Side-chain changes in a nanobody designed against a peptidyl-prolyl cis-trans isomerase

The target is a peptidyl-prolyl cis-trans isomerase from a Planctomycetaceae bacterium.

Target sequence: MDADAPKEFSTTASGLQYRILRKSDQIKPTAAGIVVVHYRGRLSDGTVFVNSYEGGKPQQVALGKTIQGWQEGLQLIGRGGLIDLKIPPELAYGEAGFVDFSIPPNAVLRYRIELIDVR

Starting nanobody (both chains numbered sequentially): QVQLVESGGGLVQAGGSLRLSCAASGNLDDVIAMGWYRQTPGSQRELVATIAISGGIGAGNTNYVDSVKGRFTISGDNAKNTVYLQMSSLKPEDTAVYYCNLVQRVGNSYTTERYWGQGTQVTVSS

Predicted starting complex, target first:
Amino acid sequence: MDADAPKEFSTTASGLQYRILRKSDQIKPTAAGIVVVHYRGRLSDGTVFVNSYEGGKPQQVALGKTIQGWQEGLQLIGRGGLIDLKIPPELAYGEAGFVDFSIPPNAVLRYRIELIDVR
Amino acid sequence: QVQLVESGGGLVQAGGSLRLSCAASGNLDDVIAMGWYRQTPGSQRELVATIAISGGIGAGNTNYVDSVKGRFTISGDNAKNTVYLQMSSLKPEDTAVYYCNLVQRVGNSYTTERYWGQGTQVTVSS
């Protein structure tokens, strides 16, 4: 995390909230690209619903097949960056939620995502 | 349109094992999860196991209903567009019709559609 990382979230036109914890001037992913990431996801009550660090292994992900908040958010940082996202339900799983993974209706998802590589 | 073809059900004694298979075909763009639900007469379908294909959950992550944890394992074969449910240490309360399920995102929206197989009967005798 950079010493001068912002304490406050910024909001994009889509409503995505973010703060860049570690800047990078290296290559940024594109919507059609593949990324290698570590991440931790939380519900608004603090419950962790996913954590790639528990397996110790970063994950390769086709960015275009992720929720819209990931697609937009990861394009804000370059390889080696670290970003916090607060993703409104319209950019995640919406009014329906995703019961299969215990994501309730209208959930705001909080992620910390480390962009390990851009392929 | 998506089609799901299930197999592997049957009659088994308590303590036994079965392996269910579900092959998916058709338009498989933007599939976010596949899984298994089960239903007994007079009840709603309940989630048994699911595996993430894409999205913010992470491909390969699984979730199980508590009653099957440690006994059932869901896995996938991406080359065959197939998911499996390995069922071990079967109990009479596992008796149900098991339905394959696929969840697909519509475009880049948060709207999803669910597709279901025809169901396969699993009967566990005591």

All structures and binding changes described here came from a computational model, and none was observed experimentally.

Step 1, Gly56→Ile + Arg114→Asp, was strongly disfavored by the calculation, which found no reliable bound arrangement. In the starting binder, the backbone of Gly56 in CDR2 hydrogen-bonded to target Tyr93 and Tyr111, and Arg114 in CDR3 formed a salt bridge with target Asp100. A branched isoleucine may have crowded the first site, and aspartate may have been repelled at the second, but the effects could not be separated. The starting design remained the running best.

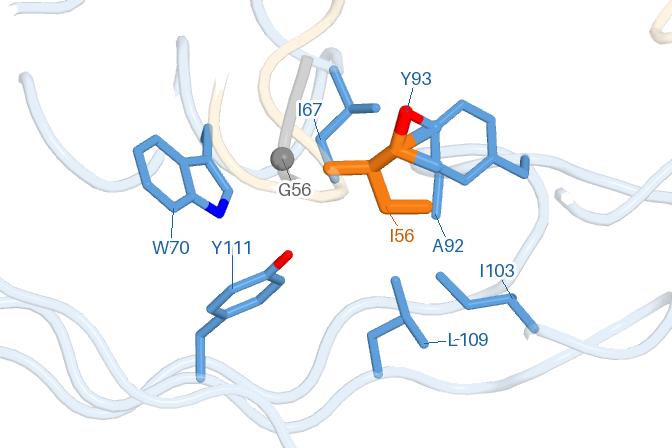
Gly56→Ile near target Ile67, Trp70, Tyr93 and Tyr111, with the old side chain gray, the new one orange and target residues blue. Dashes in these pictures mark polar contacts in a single prediction; the text goes by what most predictions agree on, which may be fewer bonds.

In step 2, Gly55→Ala + Asn101→Tyr was predicted to bind better and became the running best. Binder position 55 traded a backbone hydrogen bond with target Lys65 for one with Tyr39, and the alanine packed against Val61. In CDR3, Asn101 had only grazed target Asp100, whereas the longer tyrosine lay against it and hydrogen-bonded to it. Binder Gly58 also gained a backbone bond to target Tyr39, while Gly56 lost its bond to Tyr93 and Ile57 left Phe49. Either mutation, or both, could have supplied the gain.

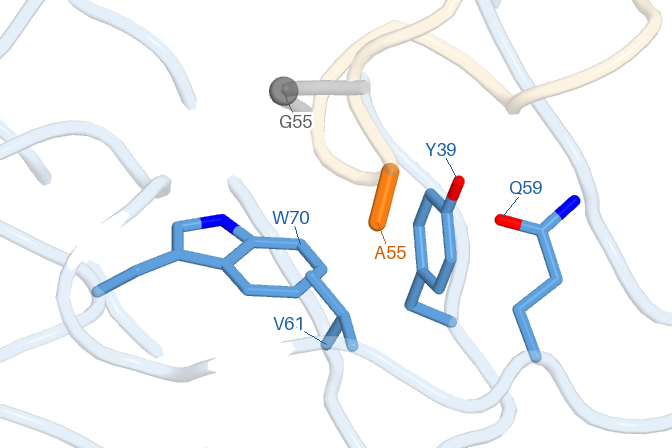
Gly55→Ala near target Tyr39, Val61 and Trp70, with the old binder laid onto the new pose.

Step 3, Ile57→Leu in CDR2, gave what was expected to be a stronger binder, and it was carried forward. Both side chains rested against target Tyr93, Phe98 and Phe101, so the contacts alone did not explain the difference. Leucine branches one carbon farther from the backbone, a shape that may have fitted more comfortably among these aromatic rings.

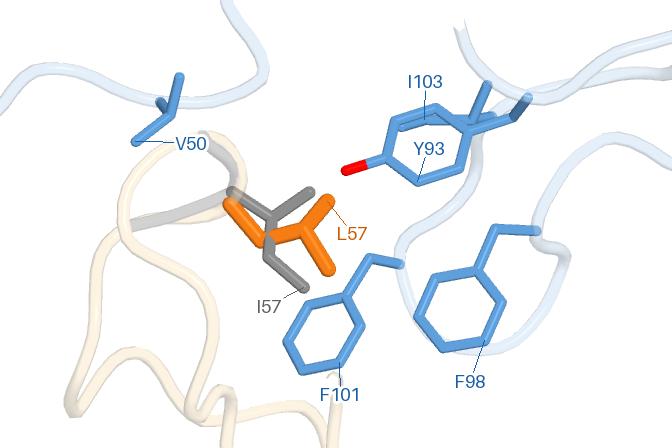
Ile57→Leu among target Tyr93, Phe98, Phe101 and Ile103.

The calculation disfavored step 4, Tyr101→Phe + Tyr110→His, and both mutations were dropped. Phenylalanine at binder position 101 still touched target Asp100 but lacked the hydroxyl to hydrogen-bond with it. At CDR3 position 110, histidine kept the contact with target Gly94 and exchanged Glu90 for Tyr93. The missing hydrogen bond was a plausible cost, although the histidine may have contributed too.

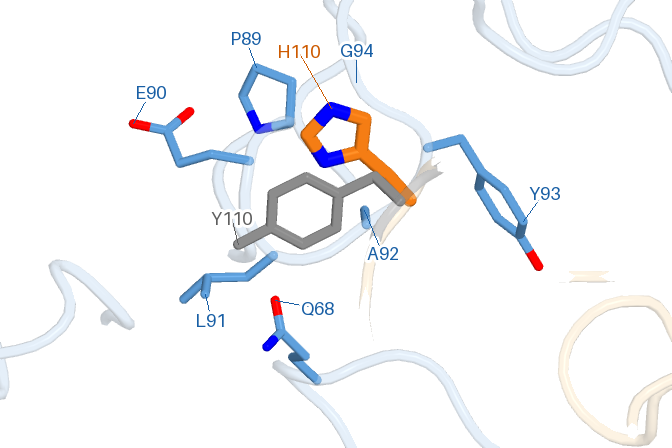
Tyr110→His beside target Glu90, Tyr93 and Gly94.

Step 5, Leu57→Tyr + Tyr110→Phe, was predicted to bind far worse than the running best and was discarded. No dependable complex emerged, so there were no new contacts to inspect. Binder Leu57 had sat among target Tyr93, Phe98 and Phe101, where a rigid ring might not have found room. Binder position 110, which had faced target Glu90 and Gly94, lost only a hydroxyl, but it could not be ruled out as a cause.

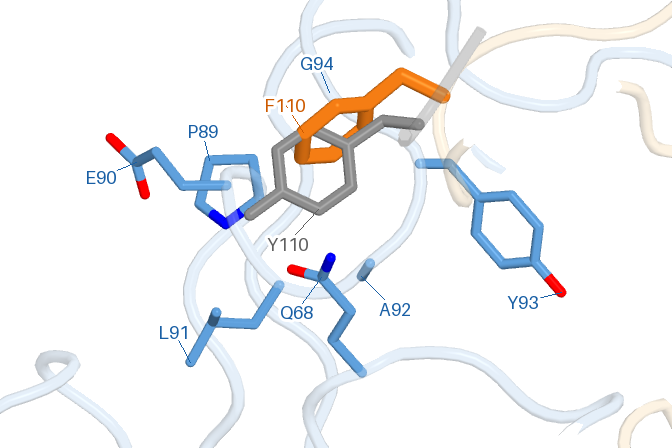
Tyr110→Phe beside target Glu90, Tyr93 and Gly94.

With Tyr110→Trp + Arg114→His in step 6, the design was expected to be a much weaker binder, and neither mutation was kept. The tryptophan touched target Glu90 but no longer Gly94. Histidine, shorter than arginine and mostly uncharged, lost the salt bridge to target Asp100 and found no stable partner. Binder Tyr101 also stopped packing on Asp100, while binder Asp29 gained a backbone hydrogen bond to target Lys65. A looser grip on Asp100 may have mattered, as may the larger ring.

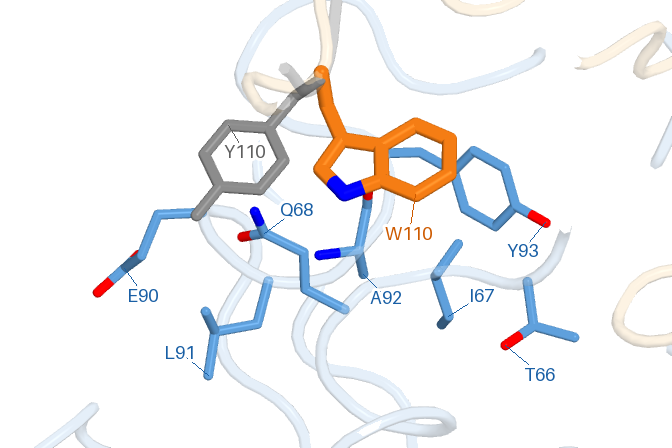
Tyr110→Trp near target Gln68, Glu90 and Tyr93.

Step 7, Tyr110→Val, was favored by the calculation and became the running best. Valine met the same target loop residues as tyrosine had, Glu90 and Gly94, and binder Asp30 in CDR1 now rested against target Lys65. An aromatic ring was evidently unnecessary here. A compact side chain may have let the binder settle more closely onto the target.

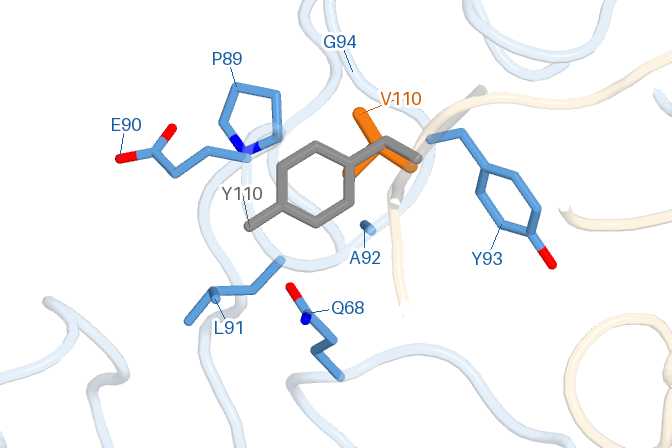
Tyr110→Val beside target Glu90 and Gly94.

Leu57→Met, in step 8, was predicted to bind worse, so leucine stayed. Methionine retained target Tyr93, Phe98 and Phe101 and also reached Phe49 and Ile103, while binder Asn63 came against target Phe101. The wider contact did not explain the result. One possible cost was that a flexible, unbranched chain gives up more freedom when it is held in place.

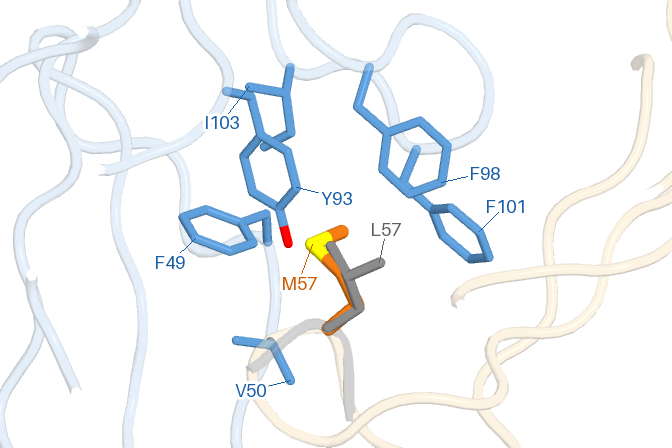
Leu57→Met among target Phe49, Tyr93, Phe98, Phe101 and Ile103.

Step 9 combined Gly56→Tyr + Val110→Pro, was disfavored by the calculation and was set aside. The tyrosine kept the backbone hydrogen bond to target Tyr111 and pressed against Thr66, Ile67, Trp70 and Tyr93. The proline added target Tyr93 to valine's partners, and binder Arg105 bonded to the backbone of target Thr66. However, binder Leu57 left target Tyr93 and binder Gly58 lost its bond to Tyr39. The ring may have displaced its CDR2 neighbors, though this pair alone could not show that.

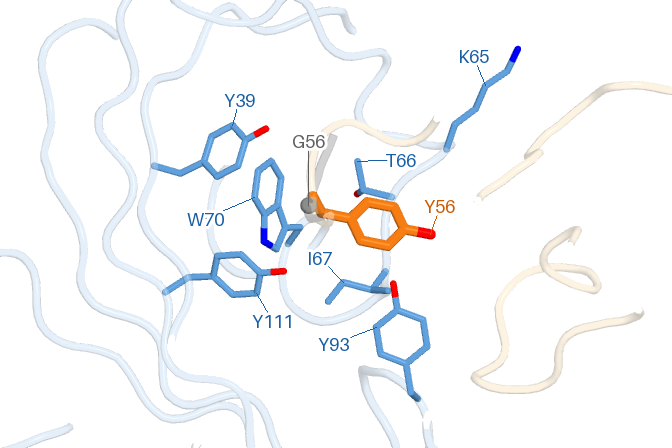
Gly56→Tyr among target Thr66, Ile67, Trp70, Tyr93 and Tyr111.

In step 10, Asp30→Asn + Val110→Pro was predicted to bind about as well as the running best, which stayed in place. The neutral asparagine only brushed target Lys65, where aspartate had packed against it, and proline again touched target Glu90, Tyr93 and Gly94. Unless the two effects cancelled, proline was tolerated, which pointed to Tyr56 as the likelier problem in step 9.

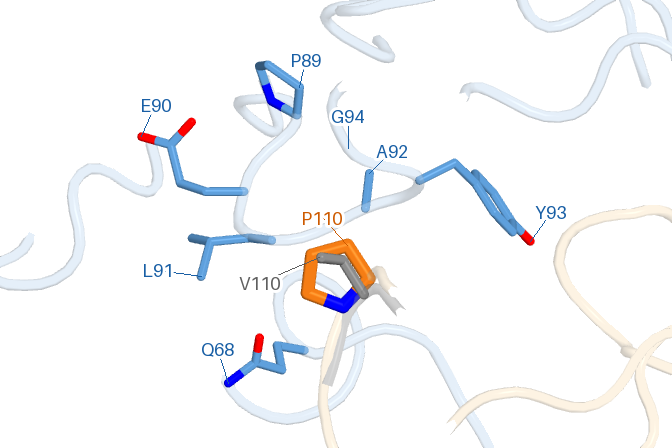
Val110→Pro beside target Glu90, Tyr93 and Gly94.

The calculation strongly disfavored step 11, Ala52→Thr in CDR2, and alanine was retained. Both residues touched target Phe101. With threonine present, however, binder Leu57 lost that ring and instead met target Phe49 and Ile103, while binder Asn63 gained contact with it. The branched, partly polar side chain probably disturbed a close fit around Phe101 that had suited a single methyl group.

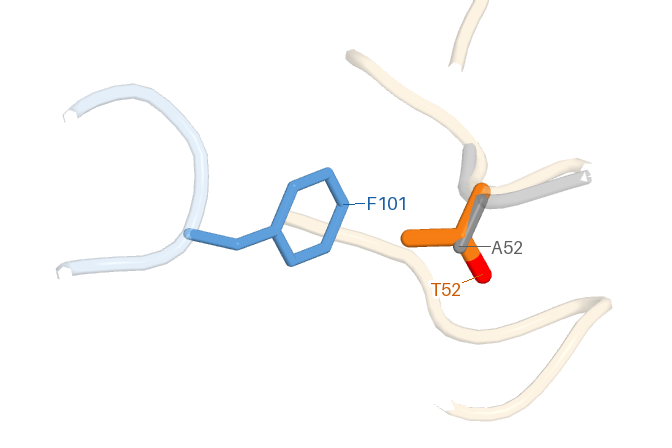
Ala52→Thr against target Phe101.

Step 12, Ser109→Phe in CDR3, was expected to give a far weaker binder and was not kept. Serine had scarcely reached Gln68, in a target helix, and phenylalanine packed against it. Meanwhile, binder Asn108 lost its hydrogen bond to target Gln71, and binder Asp30 came away from target Lys65. Making room for the ring on this polar surface seemed to cost more than the new contact returned.

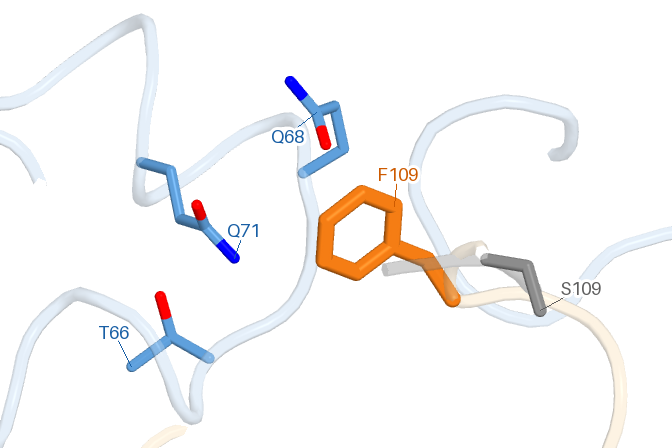
Ser109→Phe near target Thr66, Gln68 and Gln71.

Asn108→Met, the mutation in step 13, was predicted to bind worse and was dropped. The binder's backbone hydrogen bond to target Gln68 survived, but the side-chain bond to Gln71 disappeared. Asparagine's amide can pair with a glutamine in a way that methionine cannot, which probably accounted for the loss.

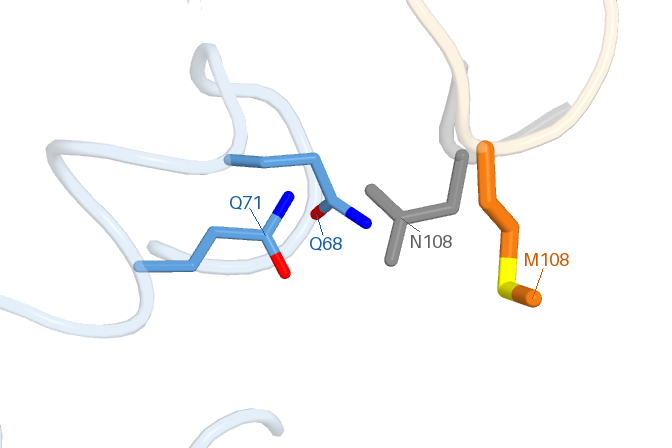
Asn108→Met beside target Gln68 and Gln71.

Step 14, Gly56→Asp, was favored by the calculation and became the running best. Aspartate preserved the backbone hydrogen bond to target Tyr111, packed against Ile67 and Trp70, and hydrogen-bonded to Tyr93 and to the backbone of Ile67. Binder Gly58 lost its bond to target Tyr39, but binder Ala33, Ala55 and Leu57 gained contacts with target Phe101, Trp70 and Ile103, respectively. Although lined with nonpolar surface, this site offered a backbone amide and a tyrosine hydroxyl as donors. A short carboxylate could apparently satisfy them without crowding its neighbors.

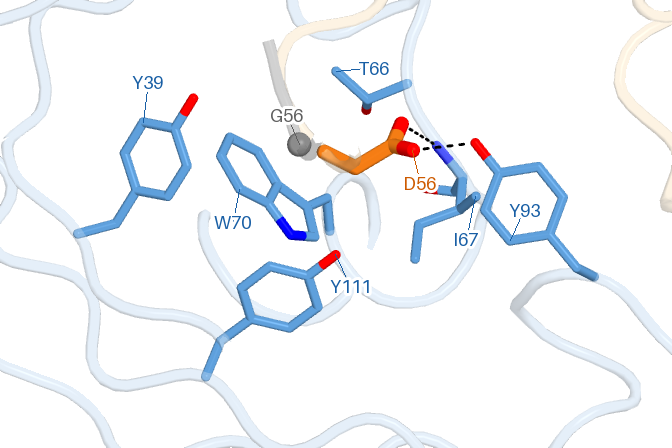
Gly56→Asp among target Ile67, Trp70, Tyr93 and Tyr111.

In step 15, Ile32→Phe in CDR1 was expected to make a weaker binder, and isoleucine stayed. The ring kept target Tyr93 but exchanged Phe98 for Ile67. Binder Asp29 lost its salt bridge with target Lys65, binder Asp30 lost its contact with the same lysine, and binder Leu57 left target Ile103. The extra bulk may have shifted CDR1 out of place.

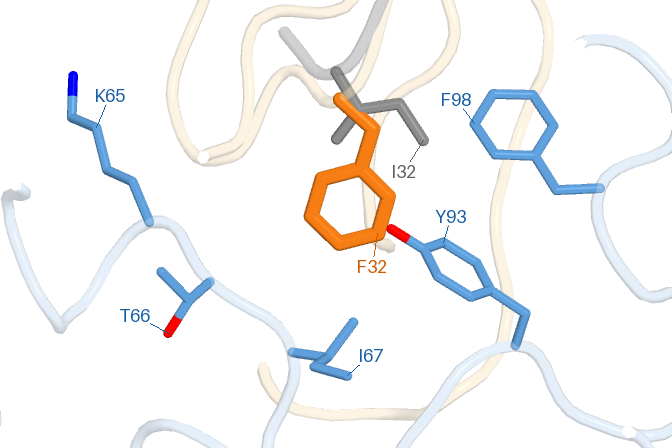
Ile32→Phe near target Lys65, Ile67, Tyr93 and Phe98.

Step 16, Asp56→Tyr, was predicted to bind much worse and was discarded. Tyrosine packed against target Thr66, Ile67, Trp70 and Tyr93 and kept the backbone bond to Tyr111, but aspartate's hydrogen bonds to Ile67 and Tyr93 were gone. Binder Ala55, Leu57 and Arg105 lost their packing with target Trp70, Ile103 and Thr66, respectively, while binder Val110 gained Ala92. In agreement with step 9, filling this site with a ring appeared less valuable than matching its polar groups.

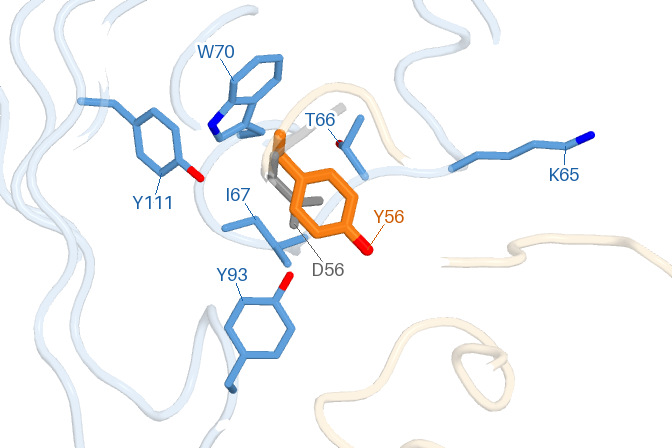
Asp56→Tyr among target Thr66, Ile67, Trp70, Tyr93 and Tyr111.

The best design overall came from step 14 and carried Gly55→Ala + Gly56→Asp + Ile57→Leu + Asn101→Tyr + Tyr110→Val. It was predicted to bind far better than the starting nanobody, with a confidently modelled interface.

Its sequence was: QVQLVESGGGLVQAGGSLRLSCAASGNLDDVIAMGWYRQTPGSQRELVATIAISADLGAGNTNYVDSVKGRFTISGDNAKNTVYLQMSSLKPEDTAVYYCYLVQRVGNSVTTERYWGQGTQVTVSS

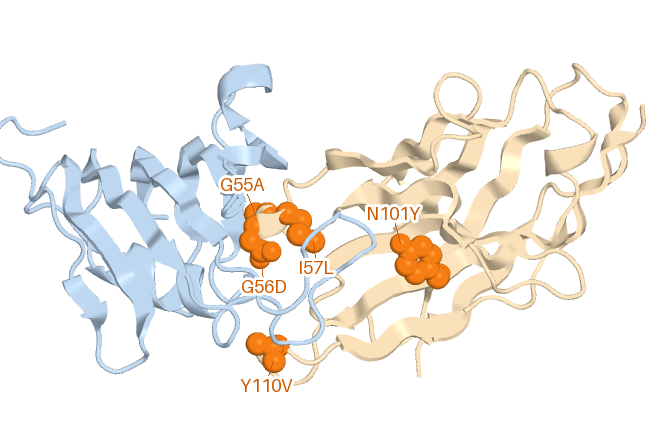
The whole final complex, with the target pale blue, the binder pale orange and the side chains that differ from the start shown as orange spheres.

For this target, the predictions favored modestly sized nonpolar side chains around its aromatic residues Tyr93, Phe98 and Phe101: leucine at binder position 57, isoleucine at 32 and alanine at 52. A compact residue such as valine suited binder position 110, facing target Glu90 and Gly94. Alanine at binder position 55 lay against target Val61 and Trp70, although its benefit was never isolated.

The predictions also favored matched polar groups, most clearly binder Asp56 bonding to target Tyr93 and the Ile67 backbone, and binder Asn108 bonding to target Gln71. In the best model, target Asp100 was held by binder Tyr37, Asn63, Tyr101 and Arg114, and target Lys65 was met by binder Asp29, Asp30 and Arg105. Every design that altered Tyr101 or Arg114 was disfavored, though always alongside another mutation. The changes to avoid, by these calculations, were rings at binder positions 32, 56 and 109, threonine at 52, and methionine at 57 or 108. Extra contact was often no help when neighboring residues lost theirs.